Edits to a minibinder designed against a Chitinophaga VOC family protein

Target, a VOC family protein from Chitinophaga (possibly a single domain): MTTVNKPAGSNTVSPYFIVNDGEKFLGFLKDVLGATENGVYRSDDGQIIHAQLRMGDDGGIMFGVAKPEWPAETGSVFVYVGDTDGIYKKALAQGSESRQAPEDKDYGRAAGFRDPFGNTWWITQV

Starting binder: GDFDDDEEYEELKELMRELLEVLEDGDDLPDFDELNNFFRLRERLLERLEEYFADSDDPDSIREFTVETEDGSAELRVIYDIDEGSLNMSLREN

The two are predicted to dock like this:
């Protein structure tokens, strides 16, 4: 086993999203995925510069807001969740596009959706 | 109270001033060196805040700090929630 030196409280891996609308993405993470704020850094005019959120017991997500030199990018994330059907329904209600409706699999109840920012979320309830 | 330990309080404020310097100089945080410094200082500050308020039983969990640059041209407002362990910050120009 190998440990990695890092600041206390940091995860070894942290997804870092770059989105066009920081307030909307913050709301999506909280309302749809049940994330909780760990910290939000705002500029003088109140705009989000950087945010980081906790997910579950051991996960986290970070994001910044797109700029000409750091344009928005899309990605995909696999997330274990406690309520696949509830999350999927909330995601669609907030403008996500279905990639896979909730379905029972051998490994759990899974679904997939593409959020309004272009990211794909694959969720599984075990 | 909390002010009986001026040295620890001043250490917290010094970390916040270091954060202010990083945020003022690299306000875009897209530079990887600036991001690294921001994360390192932020986590150090969180650790010290947790230690400083470890024994608090105050039902008000919010603690607010403000620090300025030496010339007063900028300030950083820091809001720490003892119960959540969250750290919100905003930069202001004076």
């Amino acid at each position: 086993m190998t440990t990695v030196n890092k600041p206390a409280g940091s995860n070894t891996v942290s997804p870092y999203f770059i989105v066009n609308d920081g307030e909307k993405f913050l709301g999506f993470l909280k309302d749809v995925l049940g994330a909780t704020e760990n910290g939000v850094y705002r500029s003088d005019d109140g705009q989000i510069i950087h945010a980081q959120l906790r997910m579950g017991d051991d996960g986290g997500i970070m994001f910044g807001v797109a700029k000409p030199e750091w344009p928005a990018e899309t990605g995909s994330v696999f997330v274990y969740v406690g309520d696949t059907d509830g999350i999927y329904k909330k995601a669609l209600a907030q403008g996500s596009e279905s990639r896979q409706a909730p379905e029972d699999k051998d490994y759990g109840r899974a679904a997939g959706f593409r959020d309004p920012f272009g990211n794909t979320w694959w969720i599984t309830q075990v | 109270g909390d002010f009986d330990d001026d040295e620890e309080y001043e250490e917290l404020k010094e970390l916040m001033r270091e954060l202010l310097e990083v945020l003022e100089d690299g306000d875009d945080l897209p530079d990887f060196d600036e991001l690294n410094n921001f994360f390192r200082l932020r986590e150090r500050l969180l650790e010290r805040l947790e230690e400083y308020f470890a024994d608090s039983d105050d039902p008000d969990s919010i603690r607010e700090f403000t620090v300025e640059t030496e010339d007063g041209s900028a300030e950083l407002r820091v809001i720490y929630d003892i119960d959540e362990g969250s750290l919100n910050m905003s930069l202001r120009e004076n």

The site centered on the target strand spanning E37 to R42, with nearby H50, Q52, R54 and M62 and loops carrying P7 and W70. The binder's third strand paired with this strand, its second helix lay alongside, and its first helix and following loop reached target Y41. All structures and outcomes were computed, not measured. Each trial was compared with the parent sequence, the best design up to that point.

Trial 1 changed L to H at position 23, in the first helix, and E to K at position 93, in the third strand. Predicted binding was reduced, and the binder could not be placed reliably. Losing the leucine against target Y41 may have outweighed relieving the charge repulsion near target D44.

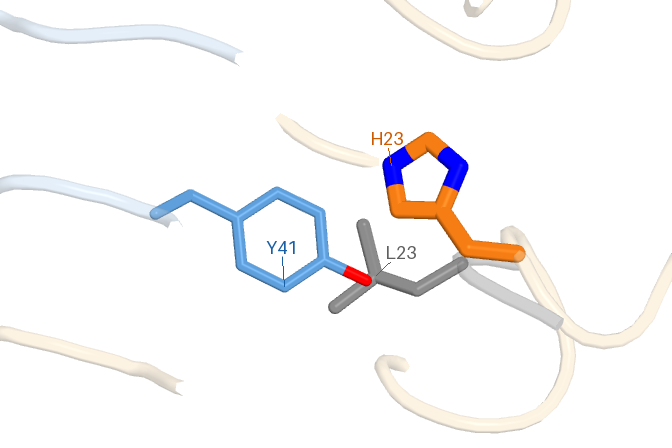
L to H at position 23 beside target Y41, with the old side chain gray, the new one orange and target residues blue. Each close-up shows one of several predicted models, with close polar atoms joined by dashes; some don't hold up in repeat predictions, and the text doesn't count them.

Trial 2 combined P to H at loop position 30 with N to P at strand position 88. Computed binding went down, leaving the pose uncertain. P30 had rested against target W70, and N88 had hydrogen-bonded to the backbone of target V40. Proline lacks an amide hydrogen and may have disturbed the strand.

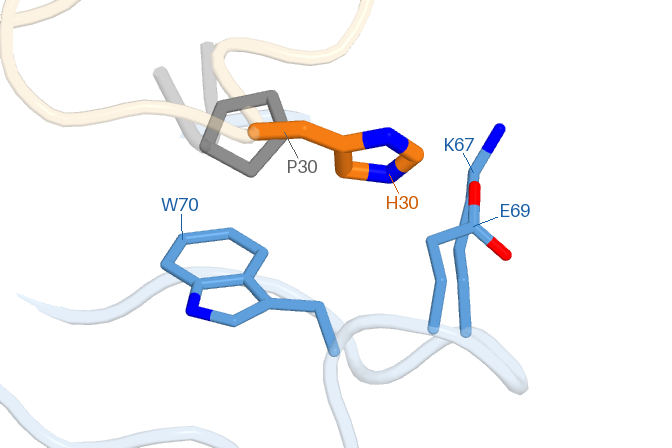
P to H at position 30, with target K67, E69 and W70.

Trial 3 changed P to K at position 30 and S to P at loop position 61, away from the interface. Predicted binding was improved, and both edits were kept. K30 only grazed target K67, E69 and W70, but binder L35 now met W70 and the backbone of binder D28 hydrogen-bonded to K67, suggesting that the loop had settled differently.

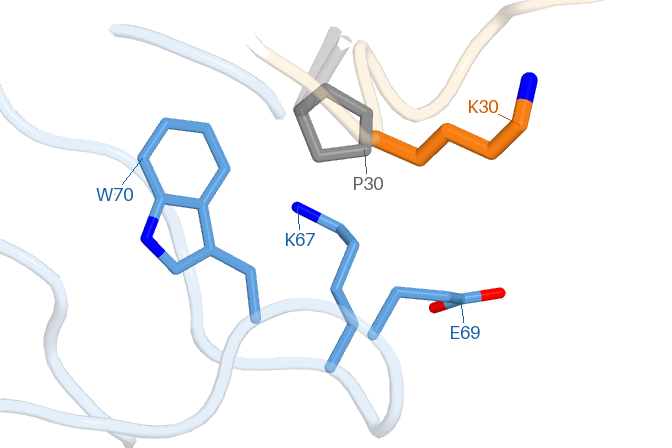
P to K at position 30, with target K67, E69 and W70.

In trial 4, F to N at helix position 39 and S to Y at strand position 90 were predicted to destabilize the complex. Y90 gained contact with target R42, but N39 gave up the phenylalanine's packing against target H50 and M62, and binder L35 left target W70. A small polar side chain probably covered methionine poorly.

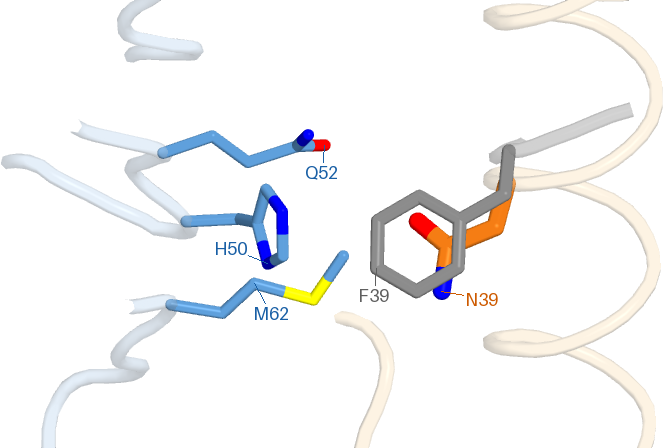
F to N at position 39, with target H50, Q52 and M62.

Trial 5 changed E to L at helix position 43 and L to E at strand position 87. Predicted affinity decreased sharply, and no dependable pose emerged. E43 had touched target P7, while L87 paired through its backbone with target N38. Replacing that leucine with a charge may have unsettled the strand.

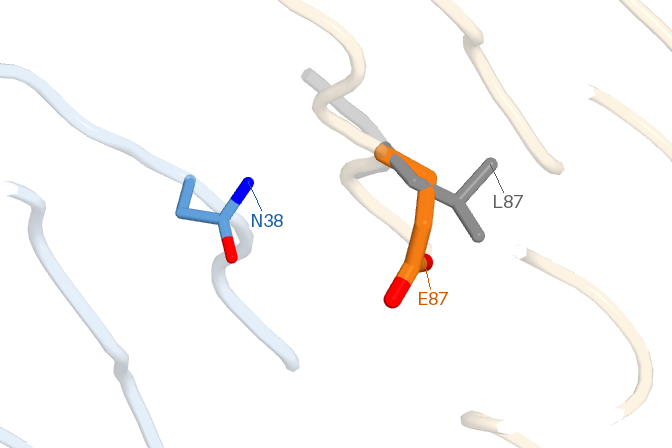
L to E at position 87, with target N38.

Trial 6 changed R to F at position 42 and E to I at position 47, both in the second helix. Predicted affinity increased, and this design became the parent sequence. The arginine's hydrogen bond to the backbone of target N38 gave way to a ring lying against target G39, H50 and Q52, while I47 reached target A8. Glycine leaves room for a flat ring, and this packing plausibly outweighed the hydrogen bonds lost here and along the strand.

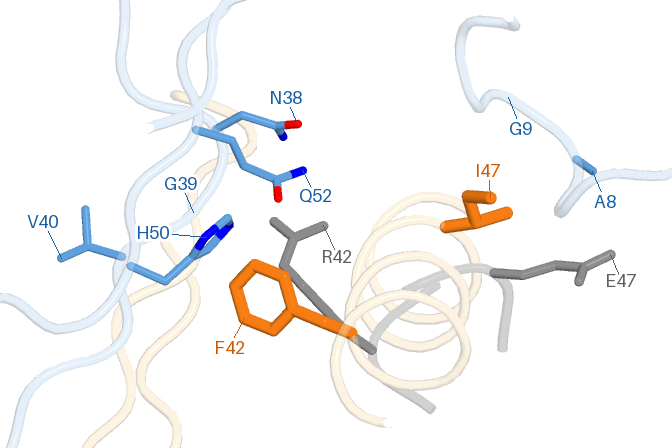
R to F at position 42 and E to I at position 47, with target A8, G39, H50 and Q52.

With F to Q at position 42 and I to E at position 47, trial 7 lowered computed binding greatly. Q42 hydrogen-bonded to target Q52 but no longer covered G39 and H50, and E47 scarcely reached target A8. Polar contact apparently could not replace the nonpolar packing.

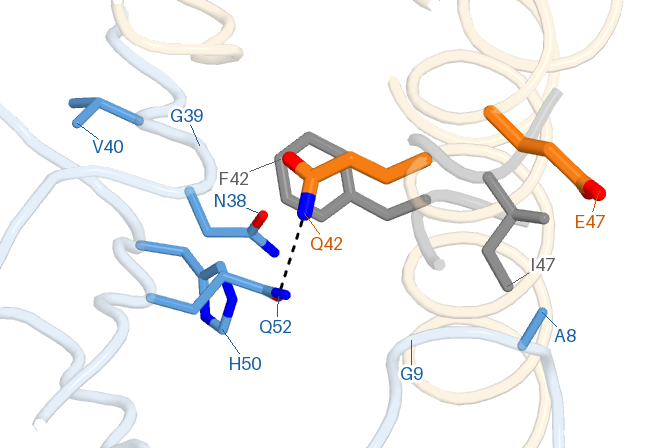
F to Q at position 42 and I to E at position 47, with target A8, G39, H50 and Q52.

Trial 8 changed F to W at helix position 38 and L to Y at position 87. Predicted binding was strongly reduced, with no reliable placement. F38 had lain against target Y41 and H50, and L87 had paired with target N38 and V40. Either larger side chain may have crowded the interface.

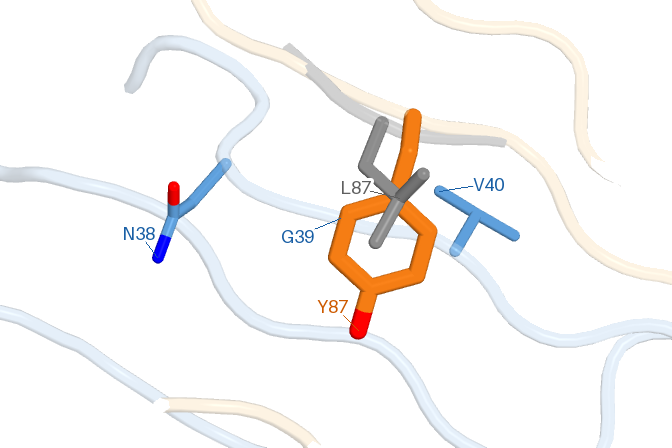
L to Y at position 87, with target N38, G39 and V40.

In trial 9, F to S at position 42 and S to H at position 90 sent computed binding far down, and the pose became uncertain. S90 had been peripheral, so the likelier cause was that serine could not fill the ring's place over target G39, H50 and Q52.

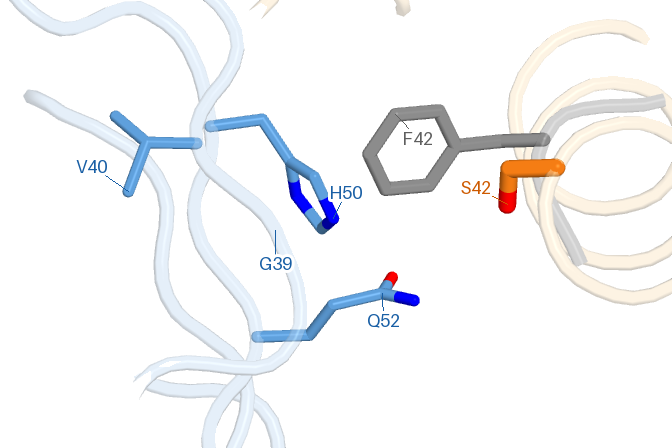
F to S at position 42, with target G39, H50 and Q52.

Trial 10 changed I to W at position 47 and G to Y at strand position 85. Predicted binding was essentially unchanged, so the parent sequence stayed. W47 touched target G9 as well as A8, and Y85 kept the backbone hydrogen bond to target R54. Both positions seemed to have room for bulk.

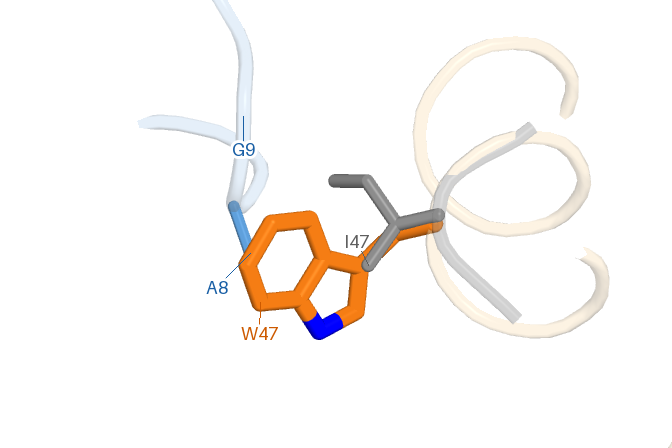
I to W at position 47, with target A8 and G9.

Trial 11 paired F to L at position 39 with N to Q at position 88. Predicted affinity increased greatly, and both edits were carried forward. L39 preserved the nonpolar contact with target M62. Whereas N88 had only brushed the target strand, Q88 hydrogen-bonded to target E37 and R42 and lay across V40. Its extra methylene probably brought the amide within reach, although the edits were not tested separately.

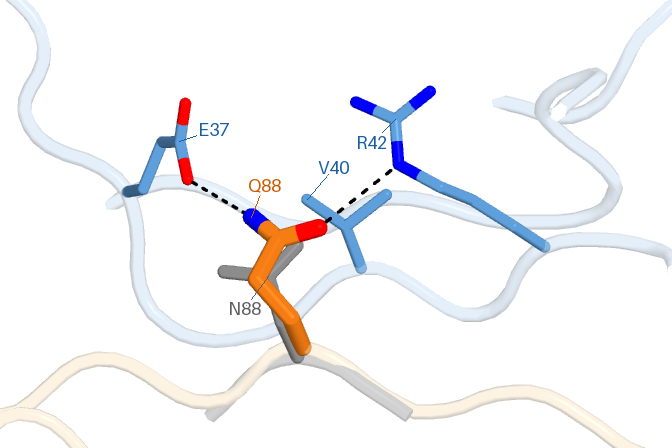
N to Q at position 88, with target E37, V40 and R42.

Trial 12 changed R to E at helix position 40 and G to D at position 85. Computed binding stayed about level, and neither edit was kept. Position 40 remained marginal to target P7. D85 added a salt bridge with target R54, perhaps offset by the cost of shedding water or by contacts lost elsewhere.

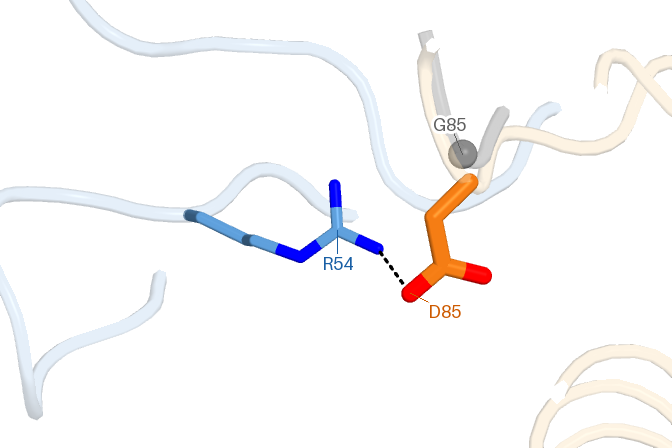
G to D at position 85, with target R54.

In trial 13, L to V at helix position 35 and M to E at strand position 89 were predicted to destabilize the complex. V35 still met target Y16 and W70, and E89 retained the backbone pairing and the contact with target Y41. The contacts did not explain the decline, though a charge against that ring may have been unfavorable.

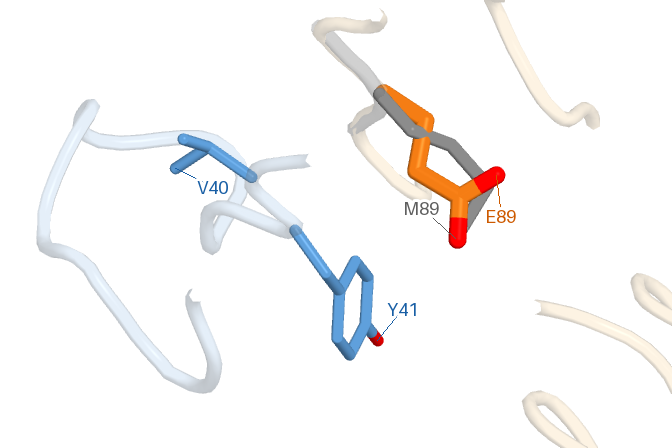
M to E at position 89, with target V40 and Y41.

Trial 14 changed S to N at position 86 and R to K at position 92, both in the third strand. Predicted binding was about the same, and the parent sequence was retained. N86 added a hydrogen bond to target E37, while K92 drew away from target D44, so the effects may have canceled.

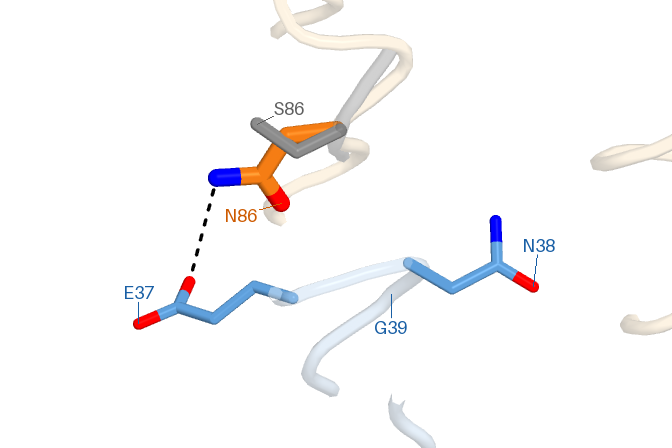
S to N at position 86, with target E37, N38 and G39.

Trial 15 changed D to S at loop position 31 and L to K at helix position 46. Computed binding went down. Position 31 stayed at the fringe of target W70. K46 exchanged the leucine's packing against target N38 and Q52 for a hydrogen bond to N38, and binder F42 lost target H50, suggesting a less snugly seated helix.

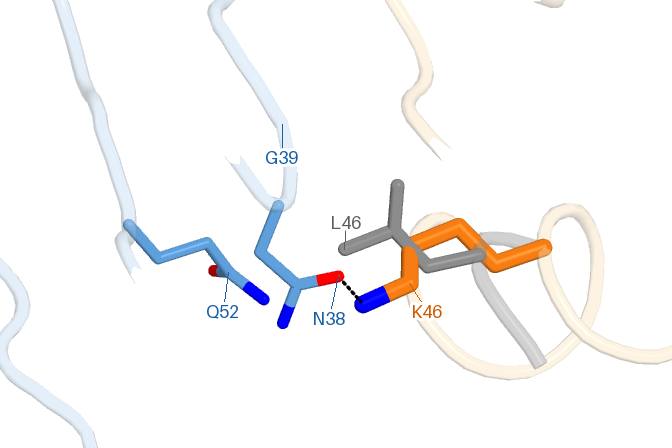
L to K at position 46, with target N38, G39 and Q52.

In trial 16, R to E at position 40 and V to I at position 78, in the second strand, left predicted affinity essentially unchanged and were not kept. Neither new side chain engaged the target steadily, and R40 had only skimmed target P7.

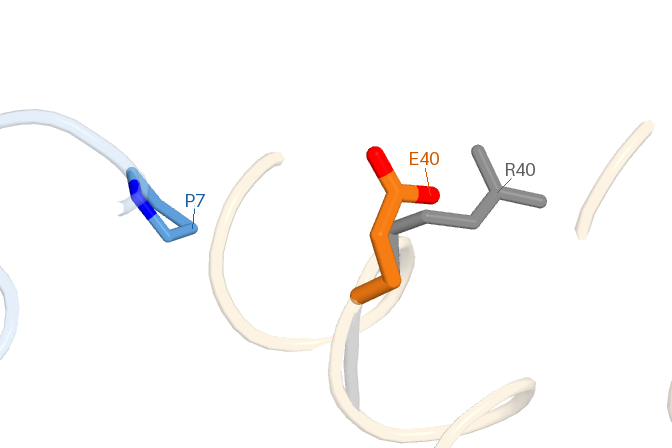
R to E at position 40, with target P7.

Trial 17 changed F to H at position 38 and E to W at position 43. Predicted binding was greatly reduced. W43 left target M62 for P7, G9, S10 and N38, but H38 and binder F42 both lost target H50, and binder L46 lost its packing. The bulky tryptophan or the more polar histidine may have shifted the helix.

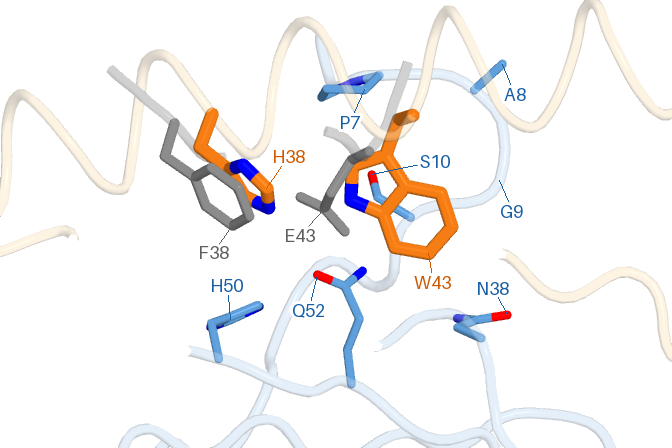
F to H at position 38 and E to W at position 43, with target P7, G9, S10, N38 and H50.

The best design came from trial 11 and carried K30, L39, F42, I47, P61 and Q88. Its predicted binding was far better than the starting binder's, and its interface was modeled with confidence.

Final binder: GDFDDDEEYEELKELMRELLEVLEDGDDLKDFDELNNFLRLFERLLIRLEEYFADSDDPDPIREFTVETEDGSAELRVIYDIDEGSLQMSLREN

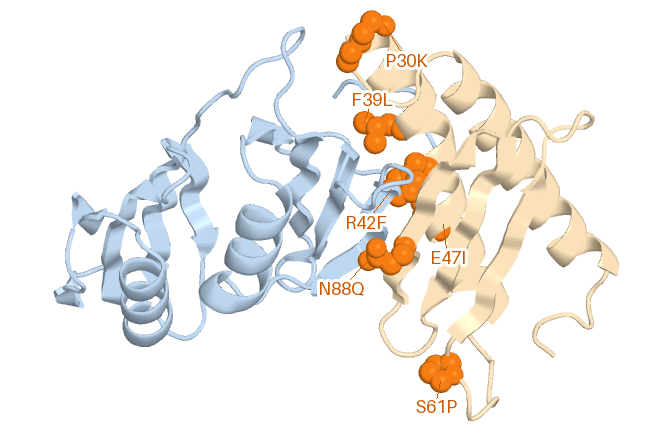
The final complex, with the target pale blue, the binder pale orange and side chains differing from the start as orange spheres.

Against this target, the predictions favored a binder strand paired with target N38, V40 and R42, with L87 and M89 providing the pairing and Q88 reaching target E37 and R42. They also favored a nonpolar helix face: F42 over target G39, H50 and Q52, F38 against Y41 and H50, leucine at 35, 39 and 46, and a hydrophobic residue at 47. Binder L23 and L29 covered target Y41. Positions 40 and 85 tolerated change, and extra polar contacts from 85 or 86 brought no net predicted gain. Because edits came in pairs, individual effects remained inferences, but the predictions argued against polar replacements at 39, 42 and 46, charge at 87 or 89, proline at 88, and replacing F38, E43 or L87 with larger rings.